# Reshaping a minibinder against RPABC3

The target was RPABC3 from Chlamydomonadales, a subunit shared by DNA-directed RNA polymerases I, II and III. Its site consisted mostly of β-strands, bordered by loops and a short helical stretch.

Target sequence: MARSQPILFEDVFDVVDKDPDGKKFDSVSRFVCHSDLYEMDLHIDLNTELFPLQRNDKFSLVLAWTLNLDATPGSEKYDAEFPAISGRRTLMDNYDYVMYGKVFKYKDNNMKVEVYISFGGLLMKLAGDPAKLEPIEVDSNVYLLLKKL

Starting minibinder, 94 residues: MSREYRVKIPELPEDDEEKPSGDAIILVRDRETGKAKVYYYKITVENNEARIKESVAELSEEELEKLIELLDESAKDPKKFERVREYLEKILKR

Here is the predicted structure of the unmutated complex.
Amino acid sequence: MARSQPILFEDVFDVVDKDPDGKKFDSVSRFVCHSDLYEMDLHIDLNTELFPLQRNDKFSLVLAWTLNLDATPGSEKYDAEFPAISGRRTLMDNYDYVMYGKVFKYKDNNMKVEVYISFGGLLMKLAGDPAKLEPIEVDSNVYLLLKKL
Amino acid sequence: MSREYRVKIPELPEDDEEKPSGDAIILVRDRETGKAKVYYYKITVENNEARIKESVAELSEEELEKLIELLDESAKDPKKFERVREYLEKILKR
């Protein structure tokens, strides 16, 4: 069965803290973030020269297995996304910052799951409801897409 | 364009070992031009420090499409990440 969408996880986060243990890198900061809607907790390293972010900012986060919007046939989205000559659209068209990484650890902590992703050494921990995180598989590669709101 | 610098590697709260990993790829989009830029980082570690080589290029639509194709192929077969690396080095040196 062909996949009908590229998105594995989508949420909106608020920045709770920036560099809580002090800044270790000039261009990289560690952020602590929280999503009230899905009660997700996020720790993430980001290049702040490329994606400026401060305490109390809000941003959209997507994890996807492909940037190609070639969805399963049967939607108007399919037609708009596939004129190969006239401007192919990708998922990143709606986002400001994209990283490619690998899910390397999955940890069960009674009623919560923690998913760990490395983007070439920039680290991410996403924790919350197992049902929301279940589509994310260990050893799979993923794209992280961010948009500041 | 390229530059090289050294940084201490950040650690996750639960892991006190540094986790170096060879290649970081960041794609950003210039909203004024609509073109993508790729930031490619080669990361090597010695003595608790990362040596980072940053390379940056603006991508044409064709280059972005090819890069995405190679990344998706690499996701299905990790050995194919060498093709991503080769392609990035090619466009970063043009």
């Amino acid at each position: 069965m062909a996949r009908s969408q590229p998105i594995l996880f989508e949420d909106v986060f608020d920045v709770v803290d920036k560099d809580p243990d002090g800044k270790k890198f000039d261009s990289v900061s560690r952020f602590v973030c929280h999503s009230d809607l899905y009660e997700m907790d996020l720790h993430i390293d980001l290049n702040t020269e490329l994606f400026p972010l401060q305490r109390n900012d809000k941003f959209s986060l997507v994890l996807a297995w492909t940037l190609n919007l070639d969805a399963t046939p049967g939607s108007e989205k399919y037609d708009a996304e596939f004129p190969a000559i006239s401007g192919r659209r990708t998922l990143m068209d709606n986002y400001d910052y994209v990283m490619y990484g690998k899910v390397f650890k999955y940890k069960d902590n009674n009623m919560k799951v923690e998913v760990y992703i490395s983007f070439g050494g920039l680290l991410m921990k996403l924790a919350g409801d197992p049902a929301k995180l279940e589509p994310i598989e260990v050893d799979s590669n993923v794209y992280l897409l961010l948009k500041k709101l | 364009m390229s530059r090289e610098y050294r940084v201490k590697i950040p650690e996750l709260p639960e892991d006190d070992e540094e986790k170096p990993s060879g290649d970081a790829i960041i794609l950003v989009r210039d909203r004024e031009t609509g073109k993508a830029k790729v930031y490619y980082y080669k990361i090597t570690v010695e003595n608790n420090e990362a040596r980072i080589k940053e390379s940056v290029a603006e991508l044409s639509e064709e280059e972005l499409e090819k890069l995405i194709e190679l990344l998706d192929e690499s996701a299905k077969d990790p050995k194919k990440f060498e093709r991503v690396r080769e392609y990035l080095e090619k466009i970063l040196k043009r």

Initially, the binder's second strand paired with the backbone of target V98 and Y100, while its first helix lay against target M92, Y100 and Y143. Each step made several substitutions in the reference, the best design so far. Residues belong to the binder unless marked as the target's. All structures and binding outcomes here were computed, with no measurements behind them.

## Step 1: L64Q, L71Y, A75V

For predicted binding, L64Q, L71Y and A75V together were very harmful. In the first helix, Q64 only grazed target M92, where leucine had packed. Y71 reached the backbone of target G101, but positions 71 and 75 lost their backbone hydrogen bonds to target Y100. Added bulk and polarity probably unsettled this helix face.

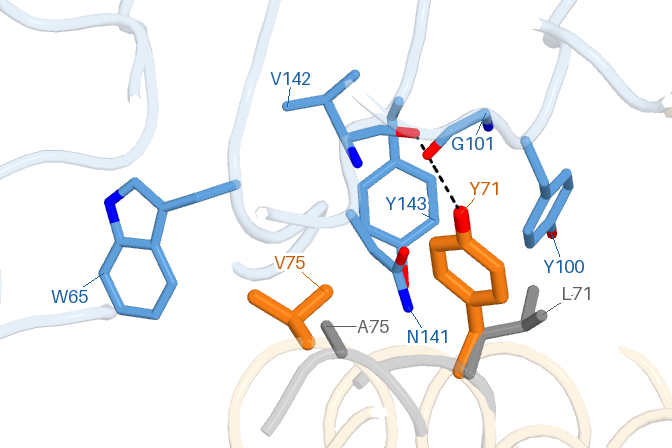
L71Y and A75V near target Y100, G101, N141 and Y143, with old side chains gray, new ones orange and target residues blue. These views use one predicted model apiece and draw its polar contacts as dashes; a bond that most other predictions lack is treated as absent in the text.

## Step 2: K19Q, P20Q, I25V

Modelled binding after K19Q, P20Q and I25V was stronger, and this became the reference. Unlike the lysine, loop residue Q19 engaged the target, lying against its F104 and hydrogen-bonding through the backbone to its S118. V25 preserved the strand pairing, which G22 extended to target G120. A better-seated loop may explain the gain.

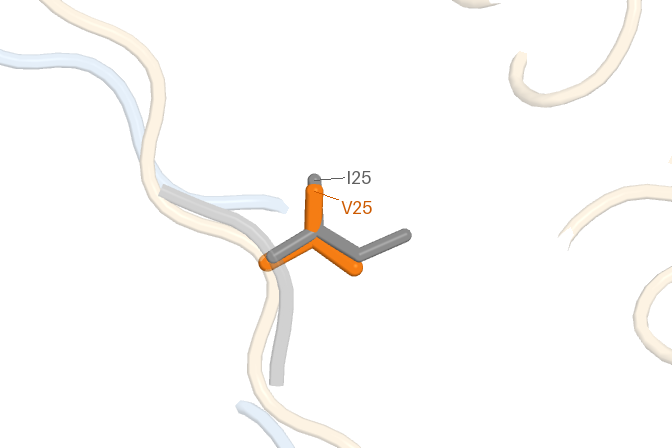
I25V, with no target residue close enough to be drawn.

## Step 3: Y5N, D16F, S21L, D72M

What Y5N, D16F, S21L and D72M did was sharply reduce predicted binding. The binder could not be placed reliably, so its new contacts are unknown. Previously, D16 had formed a salt bridge with target K105, and D72 had hydrogen-bonded to target T66 and Y143. Hydrophobic side chains could hardly reproduce that chemistry.

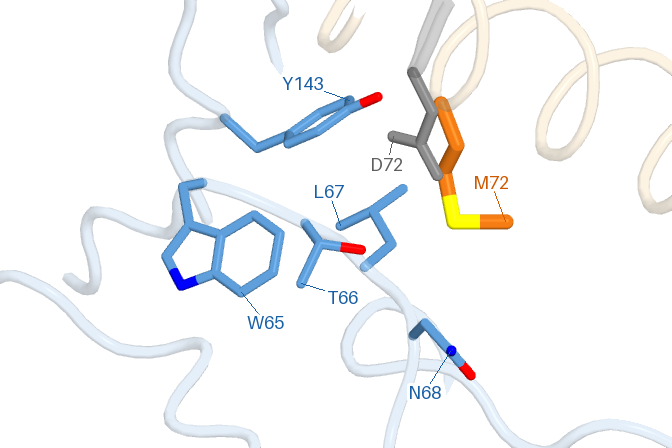
D72M beside target T66, L67 and Y143.

## Step 4: L12Y, D23E, A24R

The computed affinity of the L12Y, D23E and A24R variant seemed about equal to that of the reference, which stayed. Y12 settled against target L123, and R24 hydrogen-bonded to the backbone of target F119 and G120, both replacing glancing contacts. However, the binder shifted, separating G22 from target G120 and I43 from target L122. Gains and losses plausibly cancelled.

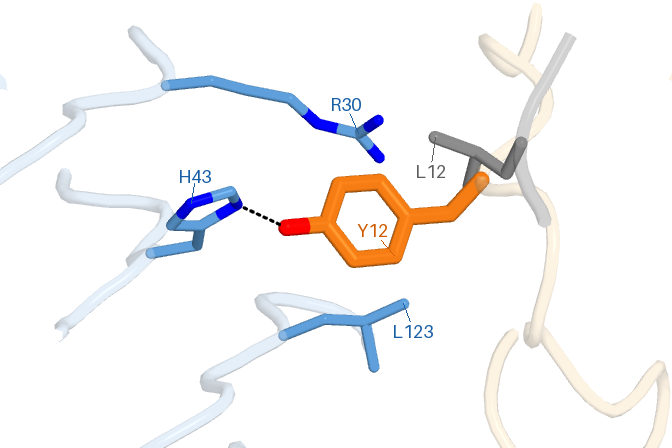
L12Y with target R30, H43 and L123.

## Step 5: Y5F, I9L, A50Q

For modelled binding, Y5F, I9L and A50Q were beneficial, and all were carried forward. The first-strand ring at position 5 moved from target D26 to S27, while position 9 still made no lasting contact. Q50 reached from the fourth strand to hydrogen-bond with the backbone of target G121, which alanine's side chain could not do. That bond may have helped.

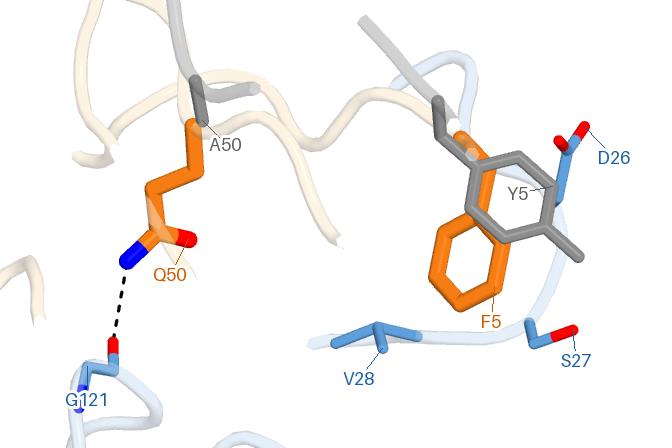
Y5F and A50Q with target D26, S27 and G121.

## Step 6: S21T, A24G, L71H

Predicted binding after S21T, A24G and L71H was weaker. T21 remained peripheral, and G24 gave up alanine's light contacts. H71 still met target Y100 and Y143 but lost its backbone hydrogen bond. The bonds from G22 to target G120 and Q50 to target G121 also disappeared, perhaps because glycine loosened the second strand.

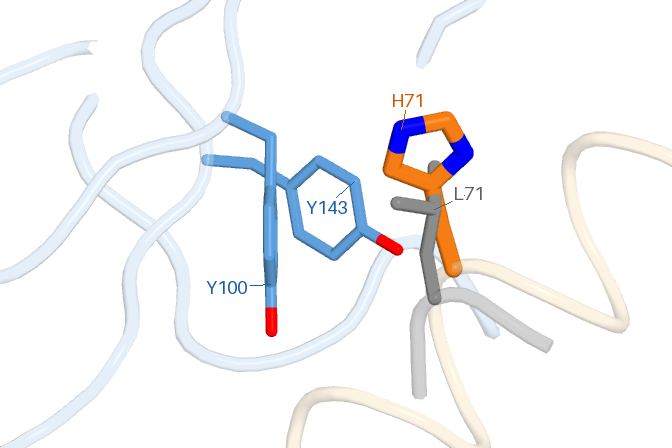
L71H beside target Y100 and Y143.

## Step 7: F5I, Y39R, L71P, F81Y

Basically, F5I, Y39R, L71P and F81Y cut computed binding severely. I5 found target F25, R39 added a salt bridge to target E49, and Y81 stayed on target Y100. P71, though, lost leucine's contacts, and hydrogen bonds from V25 to target Y100 and D72 to target Y143 vanished. Proline, lacking an amide hydrogen, likely distorted the helix.

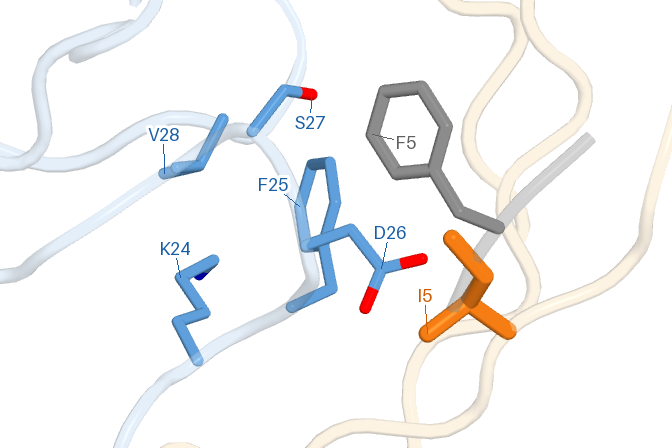
F5I near target K24, F25 and S27.

## Step 8: P10L, Q19R, D23W, L27A

With P10L, Q19R, D23W and L27A, expected affinity was far below the reference's. R19 retained glutamine's contacts and W23 remained marginal, but L10 let go of target R30. A27 lost both the packing against target M92 and the backbone pairing with target V98, suggesting that leucine had helped hold the central strand in place.

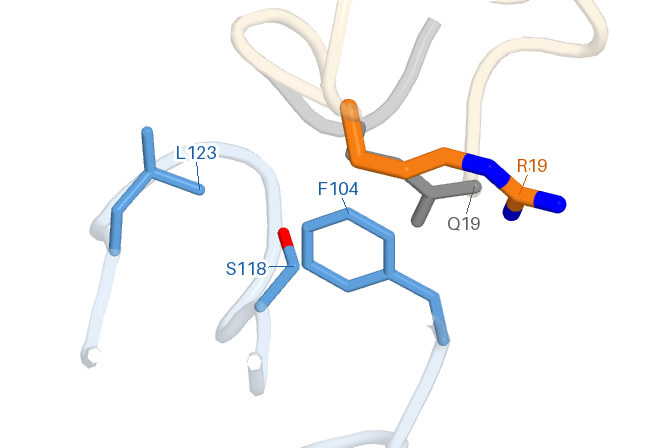
Q19R with target F104, S118 and L123.

## Step 9: D16S, Q19H, A24K

D16S, Q19H and A24K were very harmful to predicted binding. S16 gave up the salt bridge to target K105, while H19 behaved like glutamine. K24 pushed in among target M99, F119 and L122, and V28 left target Y97. Burying lysine's charge may have been costly; the arginine tolerated in step 4 had found backbone partners.

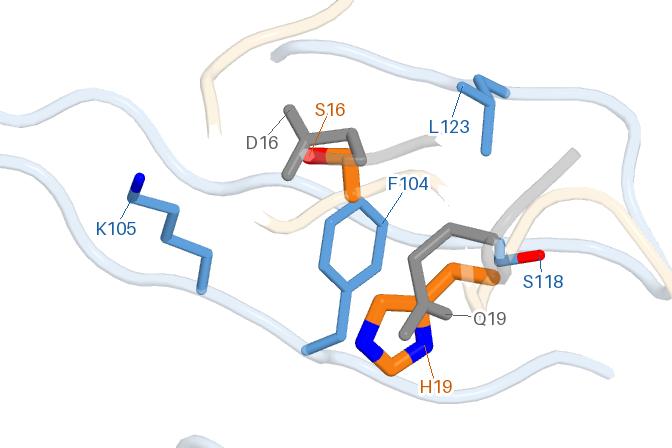
Q19H and D16S near target F104, K105 and S118.

## Step 10: R29V, I68E, L71I

Computed binding after R29V, I68E and L71I was much weaker. V29 paired with the backbone of target D96 but lost the salt bridge to target D93. E68 abandoned isoleucine's hydrophobic contact with target L67, whereas I71 stayed against target Y100 and Y143. The charge changes looked the likelier culprits, though neither was tested alone.

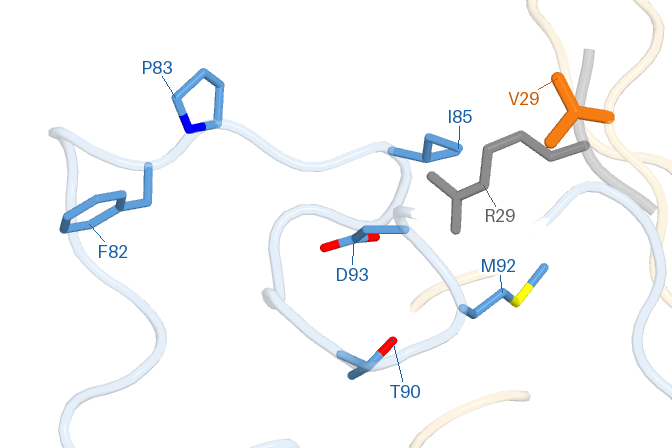
R29V near target T90, M92 and D93.

## Step 11: D16V, Q19E, V25I, Y41E

What D16V, Q19E, V25I and Y41E did was leave modelled binding about as it was, so the reference stood. V16 traded its salt bridge for contact with target L123, E19 kept glutamine's partners, and I25 lost its strand hydrogen bond. E41 still bonded to target N47 but left target L122. New contacts, including I26 against target L50, perhaps compensated.

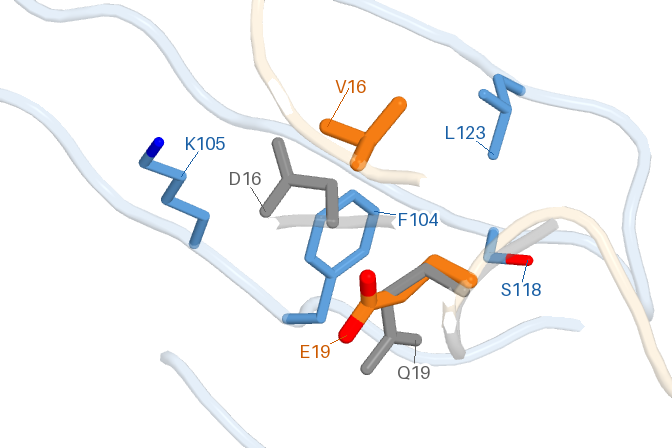
Q19E and D16V with target F104, K105, S118 and L123.

## Step 12: A24W, V28K, Y39V

The A24W, V28K and Y39V variant had far lower predicted affinity than the reference. W24 made broad contact with target V28, M99, F119 and L122, and V39 stayed on target L50. K28 found backbone hydrogen bonds but lost valine's contact with target Y97. The contacts alone did not explain so large a drop; crowding or a partly buried charge might.

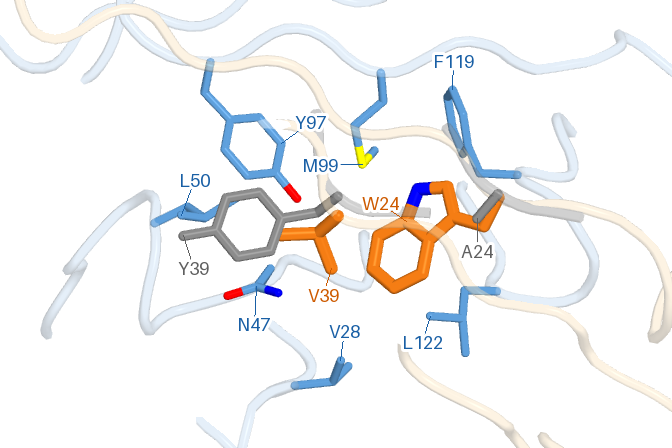
A24W and Y39V among target L50, Y97, M99, F119 and L122.

## Step 13: L12Y, D16E, I26V, L71I

For computed binding, L12Y, D16E, I26V and L71I were strongly detrimental. Y12 gained hydrogen bonds to the backbone of target L123 and M124, and V26 kept its hydrophobic partners. But E16 disengaged, D15 lost its salt bridge to target K105, and S74 and F81 left target Y100, although I71 remained there. Apparently, even conservative substitutions could disturb neighbouring contacts.

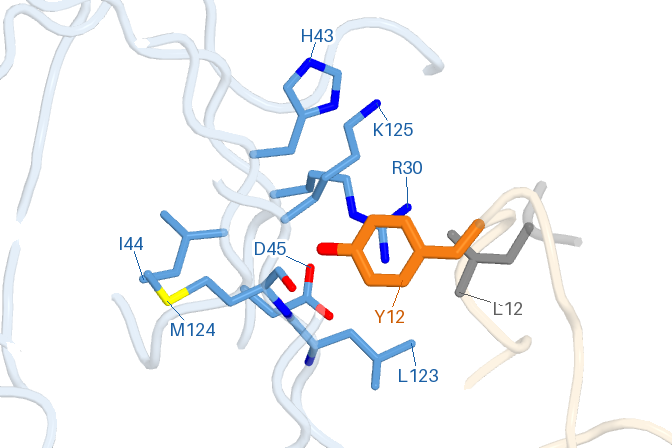
L12Y beside target R30, L123 and M124.

## Step 14: K8R, R29N, I43F

Binding after K8R, R29N and I43F was predicted to be weaker. R8, like lysine, merely brushed target F25, and F43 moved from target G121 and L122 to G120. N29 exchanged the salt bridge with target D93 for hydrogen bonds to the backbone of target M92 and Y95. As in step 10, losing arginine's charge may have mattered.

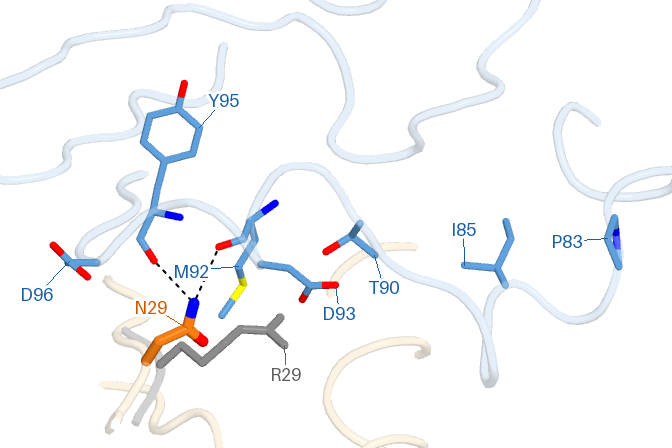
R29N near target M92, D93 and Y95.

## Step 15: E11P, P13G, D16S, Y41A

Together, E11P, P13G, D16S and Y41A boosted predicted binding and were kept. Where glutamate had made no stable contact, P11 formed a backbone hydrogen bond to target R30, as did P10, and L12 rested against the same residue. S16 lost the salt bridge to target K105, and A41 left target N47 and L122. A reshaped loop presumably outweighed these losses. D16S, also present in step 9, was thus compatible with a gain.

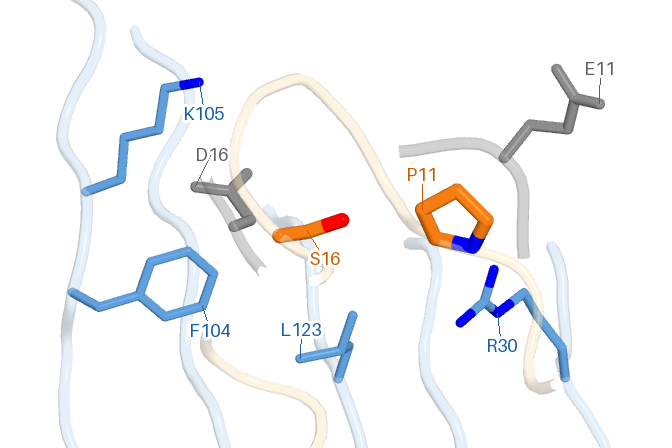
D16S and E11P with target R30, F104, K105 and L123.

## The resulting design and what the target wants

The best design came from step 15 and ranked far above the start in predicted binding. It carried Y5F, I9L, E11P, P13G, D16S, K19Q, P20Q, I25V, Y41A and A50Q.

Final sequence: MSREFRVKLPPLGEDSEEQQSGDAVILVRDRETGKAKVYYAKITVENNEQRIKESVAELSEEELEKLIELLDESAKDPKKFERVREYLEKILKR

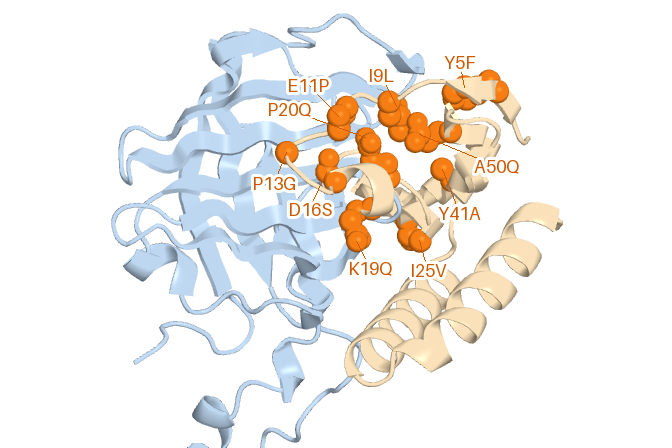
The final complex, with the target pale blue, the binder pale orange and side chains that differ from the start as orange spheres.

Because substitutions always came in groups, preferences at single positions remain inferences. The predictions favored a central strand paired through positions 22, 25, 27 and 29 with target G120, Y100, V98 and D96. Hydrophobic I26, L27 and V28 covered target L50, M92, Y97 and M99, while R29 and R31 met the acidic target D93 and D96.

On the first helix, they favored aliphatic residues at 64 and 68, leucine at 71 against target Y100 and Y143, a hydrogen-bonding aspartate at 72, and a small residue at 75. In the long loop, they favored backbone contacts from positions 10 and 11 to target R30, and from 19 to target S118. The charge at 16 and the ring at 41 were dispensable.

The predictions argued against variants that replaced L71 or R29, trimmed L27, or put charge at 28 or 68, and no variant replacing A24 came out ahead. Extra contacts seldom paid when the strand or helix lost its existing fit.